# Changing a helical minibinder against an SCP2 domain

The target was an SCP2 domain-containing protein from Actinomycetota, possibly just one domain of it: MIEDILKQFKSNLTDKNIDLSSIYFEITDIDKTFNLDSCVQINSSIEDGKFLKFKISTENLLLIVKGKKHPEDLLFNEKVKISGDISILAP

The starting design was an 84-residue minibinder: GAAARAFDAFVYLALMAQLRYFLRRVRRRRRRRREREEDVMRELRELLRFIREIMERFSPNPEREWRRIKRFLRRNFKEFDEEQ

Predicted starting complex, target first:
Amino acid sequence: MIEDILKQFKSNLTDKNIDLSSIYFEITDIDKTFNLDSCVQINSSIEDGKFLKFKISTENLLLIVKGKKHPEDLLFNEKVKISGDISILAP
Amino acid sequence: GAAARAFDAFVYLALMAQLRYFLRRVRRRRRRRREREEDVMRELRELLRFIREIMERFSPNPEREWRRIKRFLRRNFKEFDEEQ
Repeated sequence: MIEDILKQFKSNLTDKNIDLSSIYFEITDIDKTFNLDSCVQINSSIEDGKFLKFKISTENLLLIVKGKKHPEDLLFNEKVKISGDISILAP
Repeated sequence: GAAARAFDAFVYLALMAQLRYFLRRVRRRRRRRREREEDVMRELRELLRFIREIMERFSPNPEREWRRIKRFLRRNFKEFDEEQ
């Protein structure tokens, strides 16, 4: 489930020239962190350097994917947390 | 599809979180009276230029999202309206 969602994200990002290997999703209910480039969980801490990480539960990830929740509600109610360096999204 | 729009939502969240962090820093500096308004406004303009660039790259409707950002700023940072 998580891996398939990340594969879909990746397929739509290939032509945007961003460093997908620096983007991570921490899924809080299963306590696993996934790398967006590999689309699989990592076994160790995030590598040194710049990263961008989204911390979110499976349930809330699915609500966003299905368009059932306004993203701002999750941010202001602390249901998603963002850490790292937003400059990763720039070319 | 739906997956593409979903990641765009995460981009928007990252941009909003950065803006919230900036405003919290400004409010902290003002309570301590260590602000220089010219420096704050320069930093805000640089951040907003960056946010606009990212939104145009990822968002299917950058103008709608930009209006939401401006509305947030008007509610939370009155000097923004004075700059406009």

The site was a largely hydrophobic surface made of target helices and strands. The binder's first helix lay along it, with Phe7 and Phe10 against the target's Phe9 and Phe25, and Leu13 against the target's Pro71, Leu75 and Val80. The second helix covered the target's Ile86 to Pro91, and the third reached its Glu72.

All structures and binding outcomes here were computed, not measured. Each mutant was compared with the parent sequence, meaning the best design up to that point.

Mutant 1. With isoleucine in place of Ala14 and histidine in place of Arg68, the binder ranked far worse. Ala14 had sat against the target's Phe54 and Ile86, while Arg68 had made a hydrogen bond to its His70 and a salt bridge to its Glu72. The mutant could not be placed confidently on the target. A branched side chain may have crowded position 14, or the lost salt bridge may have mattered.

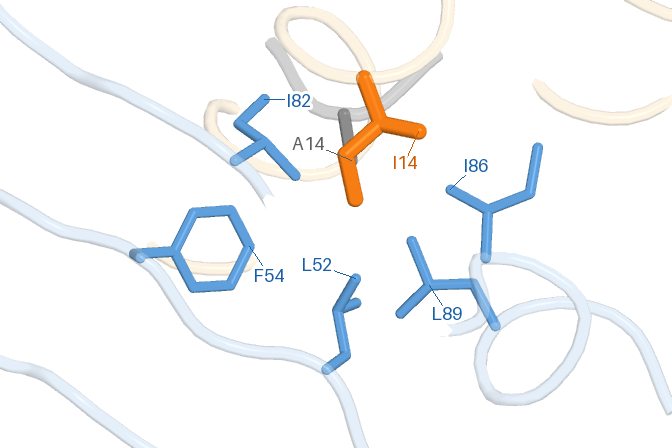
Isoleucine in place of Ala14 near target Phe54, Ile82 and Ile86, with the old side chain gray, the new one orange and target residues blue. Throughout, dashed lines are the polar contacts of just the one model drawn; the text counts only contacts that most of the models share.

Mutant 2. Leucine in place of Phe10 left predicted affinity about the same, and the parent sequence stayed. The ring had touched the target's Phe9, Phe25, Phe54, Ile56, Leu61 and Ile64. Leucine kept the aromatic partners and lost the aliphatic ones, suggesting that a smaller hydrophobic group could do the essential work in this pocket.

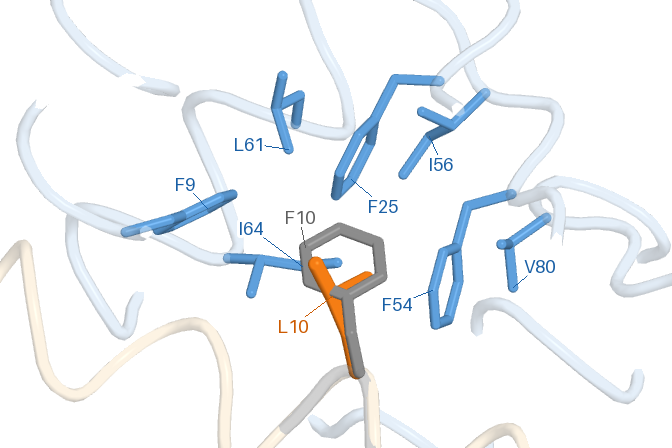
Leucine in place of Phe10, among target Phe9, Phe25, Phe54 and Ile56.

Mutant 3. Methionine in place of Phe10, together with alanine in place of Phe72, was predicted to destabilize the complex severely. No reliable pose emerged. Flexible methionine may have filled the pocket poorly. Phe72 had only grazed the target's Phe76, but it could have been supporting the binder's own fold.

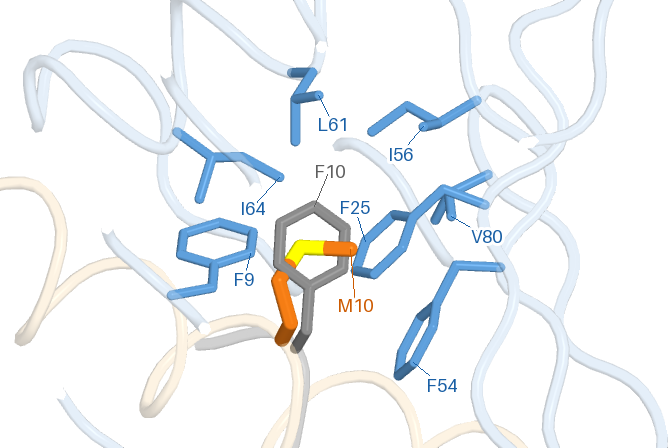
Methionine in place of Phe10, with target Phe9, Phe25, Phe54 and Leu61.

Mutant 4. A binder with tyrosine in place of Phe7 and leucine in place of Phe72 was much less likely to bind, by the model, and its position was uncertain. Phe7 had rested on the target's Phe9, Leu13, Phe25 and Leu36, greasy surroundings where a hydroxyl might find no partner. The change at 72 could also have been responsible.

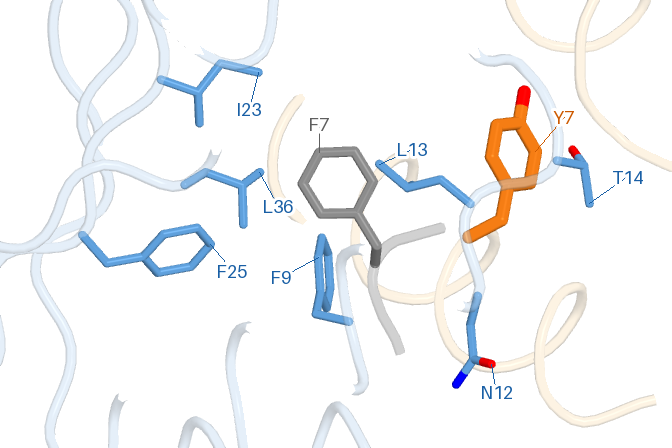
Tyrosine in place of Phe7, beside target Phe9, Leu13, Phe25 and Leu36.

Mutant 5. Aspartate in place of Ala6 and tyrosine in place of Phe72 came out behind in the prediction, though less dramatically. Ala6 had lain against the target's Val65, where a carboxylate would probably be costly to bury. Without a trustworthy pose, and with Phe72 changed too, that remained a guess.

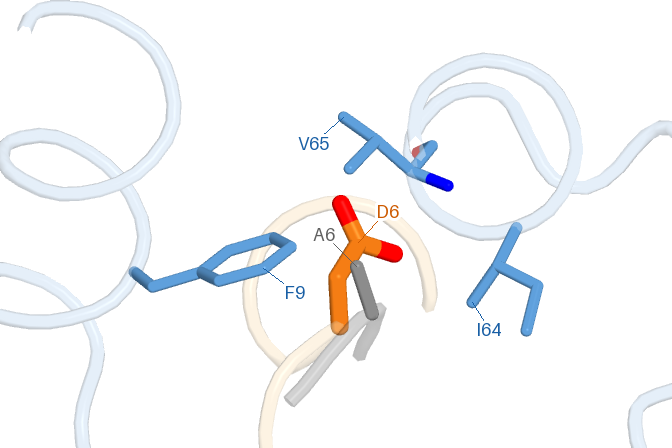
Aspartate in place of Ala6, near target Phe9, Ile64 and Val65.

Mutant 6. Arginine in place of Phe10 gave a much lower predicted affinity. The model found no convincing arrangement for the complex. This lone change put a charge where the ring had been surrounded by the target's hydrophobic side chains, which probably could not compensate for stripping away its water.

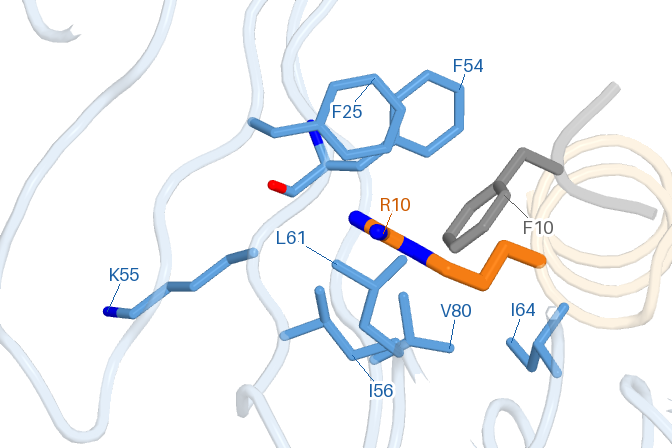
Arginine in place of Phe10, with the mutant laid onto the earlier design's pose near target Phe25, Phe54 and Ile56.

Mutant 7. Tryptophan in place of both Gln18 and Glu53 ranked far worse. Gln18 had leaned on the target's Ile86, and Glu53 had just brushed its Pro91. The new rings may have been too bulky, but no dependable pose was available to show a clash.

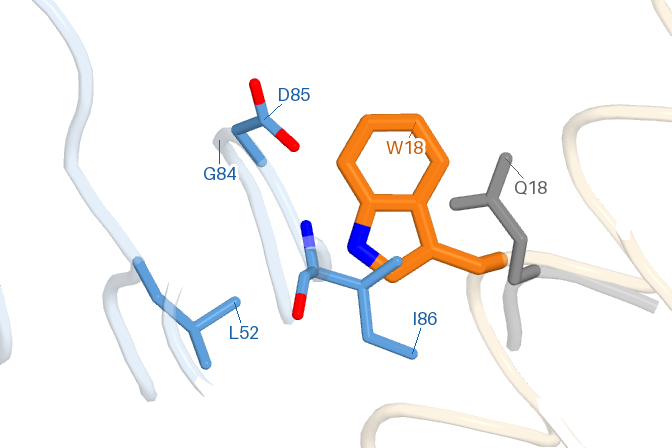
Tryptophan in place of Gln18, near target Gly84, Asp85 and Ile86.

Mutant 8. This mutant had tyrosine in place of both Ala2 and Ala3, valine in place of Phe10 and tryptophan in place of Phe50, and it came out far behind in the prediction. Its placement was unresolved. Valine may have been too short for the Phe10 pocket. The other changes added bulk near the target's Val65, Gln8 and Ile86, respectively, so the cause could not be singled out.

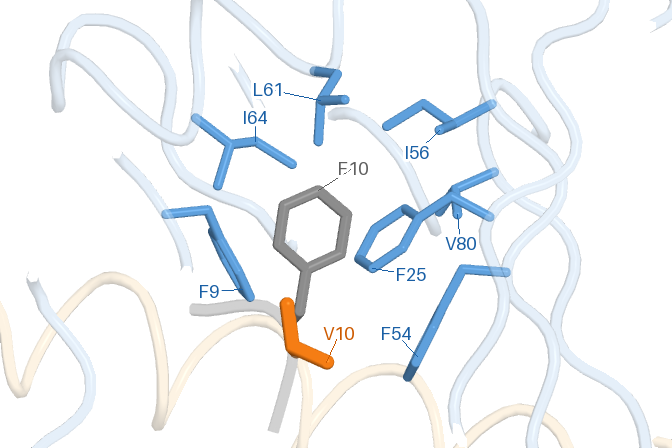
Valine in place of Phe10, with target Phe9, Phe25, Phe54 and Ile64.

Mutant 9. Tryptophan in place of Phe10, glutamate in place of Gln18, arginine in place of Ile54 and leucine in place of Arg68 were together predicted to destabilize the complex greatly. No pose was convincing. Tryptophan may have overfilled the pocket, charges arrived where the binder had touched the target's Ile86 and Leu89, and leucine could not form the salt bridge to its Glu72.

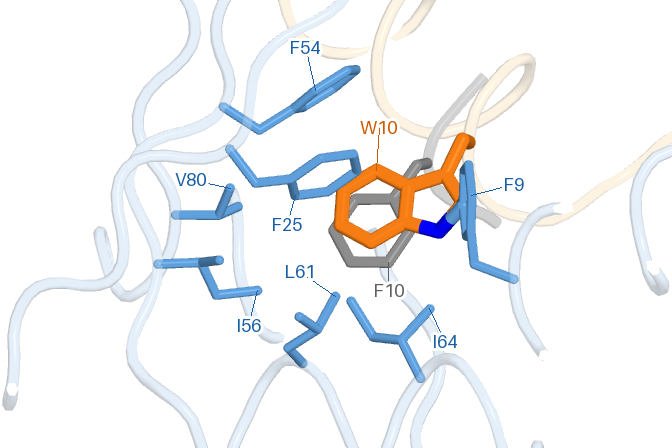
Tryptophan in place of Phe10, among target Phe25, Phe54, Ile56 and Leu61.

Mutant 10. With leucine in place of Val11 and methionine in place of Ala14, predicted affinity was far lower and the pose uncertain. Val11 had met the target's Leu89, and Ala14 its Phe54 and Ile86. Both changes kept hydrophobic character while adding size. As in mutant 1, this hinted at limited room around position 14, though neither mutant tested it alone.

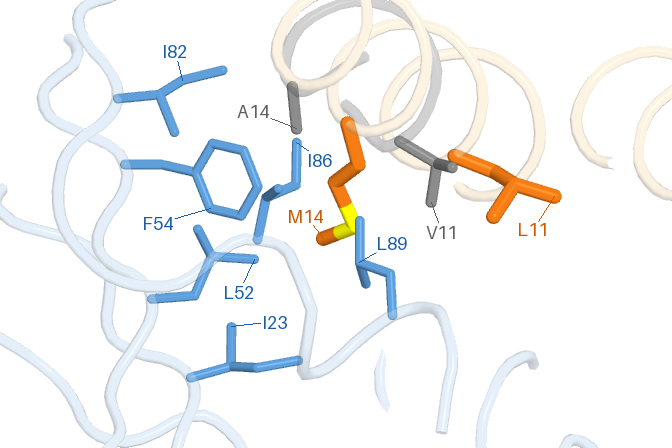
Methionine in place of Ala14 and leucine in place of Val11, near target Phe54, Ile86 and Leu89.

Mutant 11. Arginine in place of the binder's Leu13 made it far less likely to bind, by the model. The leucine had nestled against the target's Pro71, Leu75 and Val80, whereas the mutant had no well-defined position. That nonpolar patch probably could not accommodate a charge, even with the target's Glu72 nearby.

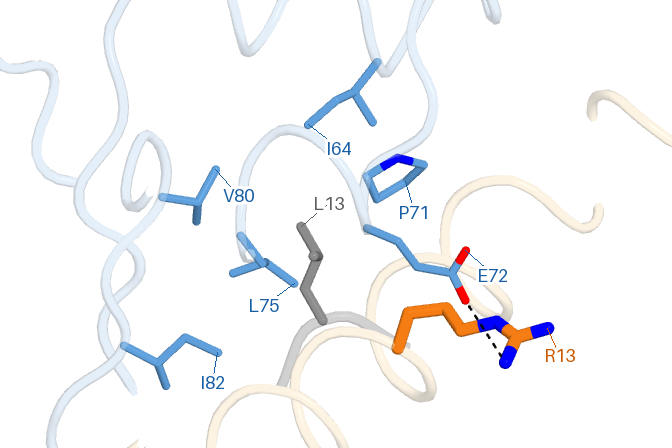
Arginine in place of binder Leu13, beside target Pro71, Glu72, Leu75 and Val80.

Mutant 12. Leucine in place of Phe50 ranked better, and this mutant became the parent sequence. Leucine kept the ring's contacts with the target's Ile86 and Ser87 but gave up Ala90. Meanwhile, the binder's Ile54 gained a contact with the target's Ile86. The smaller side chain may have let the second helix settle more comfortably.

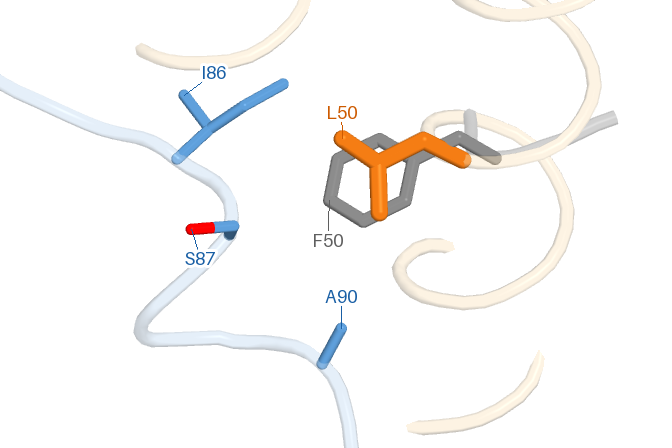
Leucine in place of Phe50, with target Ile86, Ser87 and Ala90.

Mutant 13. Isoleucine in place of Leu13, phenylalanine in place of Ile54, alanine in place of Phe58 and proline in place of Phe72 came out far behind in the prediction, with no credible pose. Phe58 had covered the target's Leu13, Lys16, Ile18 and Leu89, which alanine could hardly do. Proline may have disrupted the third helix, and the new shapes at 13 and 54 may have fitted badly.

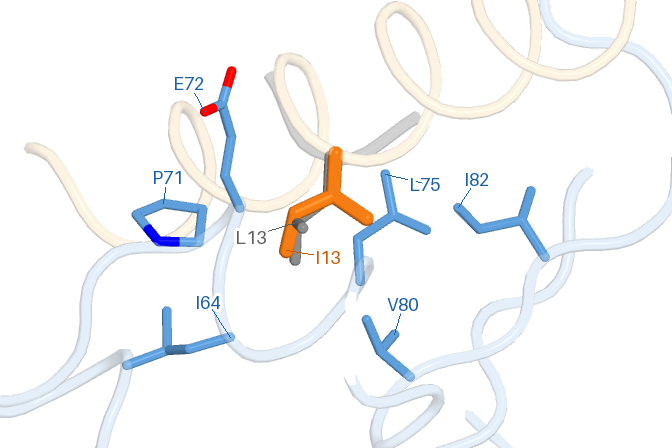
Isoleucine in place of binder Leu13, near target Pro71, Leu75 and Val80.

Mutant 14. Arginine in place of Ala4 ranked about level with the parent sequence and was not kept. It still touched the target's Asn12, but the backbone hydrogen bond Ala4 had made to that residue was gone. This polar edge presumably left a charge enough access to water.

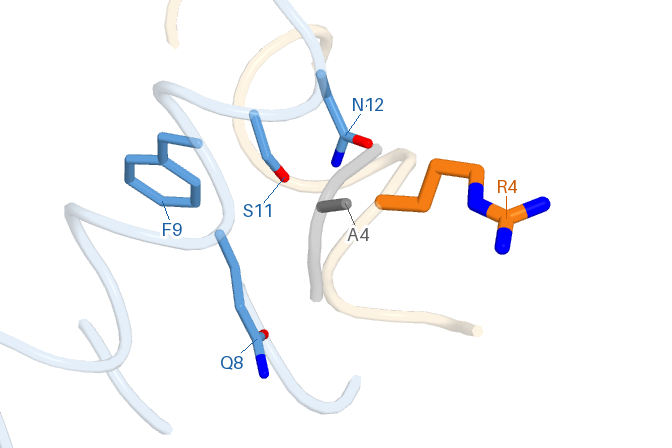
Arginine in place of Ala4, beside target Gln8, Ser11 and Asn12.

Mutant 15. Methionine in place of Leu13 and aspartate in place of Leu15 were predicted to stabilize the complex, and both were carried forward. Methionine kept the contacts with the target's Pro71, Leu75 and Val80, while aspartate, like the leucine before it, only skimmed its Ile86. The binder's Tyr12 gained the target's Pro71, and Met16 gained its Leu75 and Phe76, although Ile54 lost its Ala90. The first helix may have shifted favorably, but neither change could be credited alone.

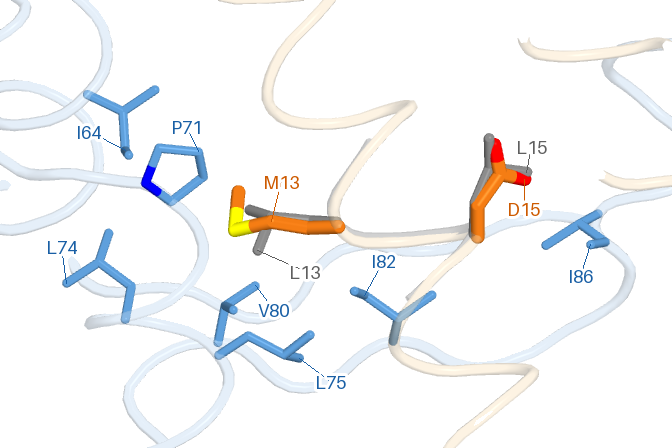
Methionine in place of binder Leu13 and aspartate in place of Leu15, with target Pro71, Leu75, Val80 and Ile86.

Mutant 16. With valine in place of Ala2, arginine in place of Phe10, isoleucine in place of Leu50 and leucine in place of Phe72, the binder ranked far worse. It could not be positioned reliably. Arginine in the hydrophobic pocket was the likeliest cause, given mutant 6, though the binder's contacts with the target's Ile86, Ser87 and Phe76 may have suffered too.

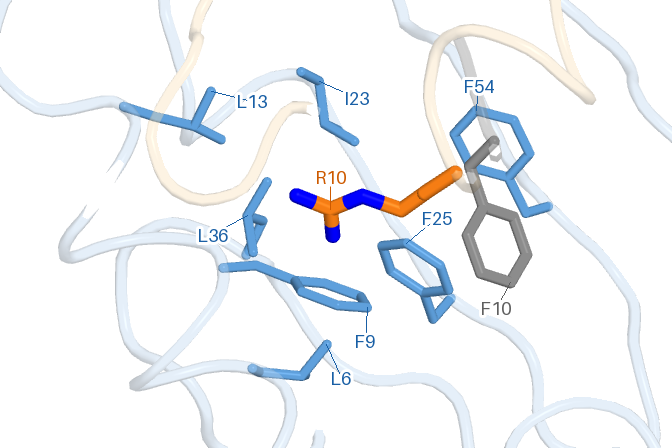
Arginine in place of Phe10, with the mutant laid onto the earlier design's pose near target Phe9, Phe25 and Phe54.

Mutant 17. Methionine in place of both Ala3 and Arg20, valine in place of Phe7 and glycine in place of Leu73 gave a higher predicted affinity, and all were kept. Met3 packed against the target's Gln8, Phe9 and Val65, which alanine had scarcely reached. Val7 retained the target's Phe9 and Leu13 but lost Phe25 and Leu36. Met20 gave up arginine's salt bridge to the target's Glu78 and hydrogen bond to its Leu75 backbone, lying instead against Leu75 and Phe76. Position 73 had no lasting target contact before or after. Elsewhere, the binder's Ala4 lost the target's Asn12, and Met13 lost its Leu75. The new methionine packing may have outweighed these losses, but the changes were not tested separately.

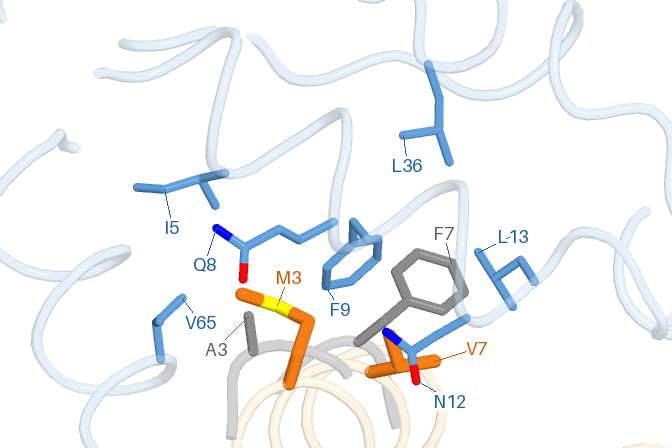
Valine in place of Phe7 and methionine in place of Ala3, near target Gln8, Phe9, Leu13 and Val65.

Mutant 17 was the best design overall, combining its changes with those of mutants 12 and 15. It ranked far better than the start and had a confidently predicted interface. Its sequence was: GAMARAVDAFVYMADMAQLMYFLRRVRRRRRRRREREEDVMRELRELLRLIREIMERFSPNPEREWRRIKRFGRRNFKEFDEEQ

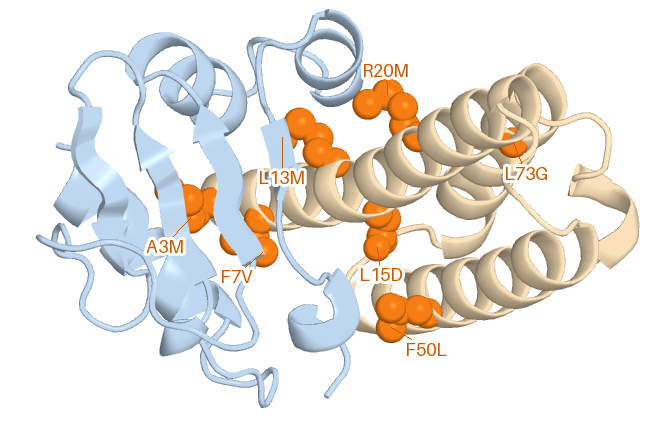
The final complex, with the target pale blue, the binder pale orange and side chains that differ from the start as orange spheres.

For this target, the predictions favored a hydrophobic face on the binder's first helix. Position 10 called for phenylalanine or leucine in the pocket around the target's Phe9, Phe25 and Phe54, and position 13 for leucine or methionine against its Pro71 and Val80. The best model had small residues at 6, 7, 11 and 14, and methionines at 3, 16 and 20, though their individual value was untested. On the second helix, leucine was preferred to phenylalanine at 50, with Ile54 and Phe58 covering the target's Leu89 and nearby residues. Polar contacts remained around the rim, including binder Tyr12 to target Glu72 and binder Arg24 to target Glu78.

The clearest thing to avoid, by the predictions, was arginine at 10 or 13, whereas charge was tolerated at the peripheral positions 4 and 15. Enlarging Ala14 or replacing Arg68 or Phe72 also looked risky, though those changes were only ever tried alongside others.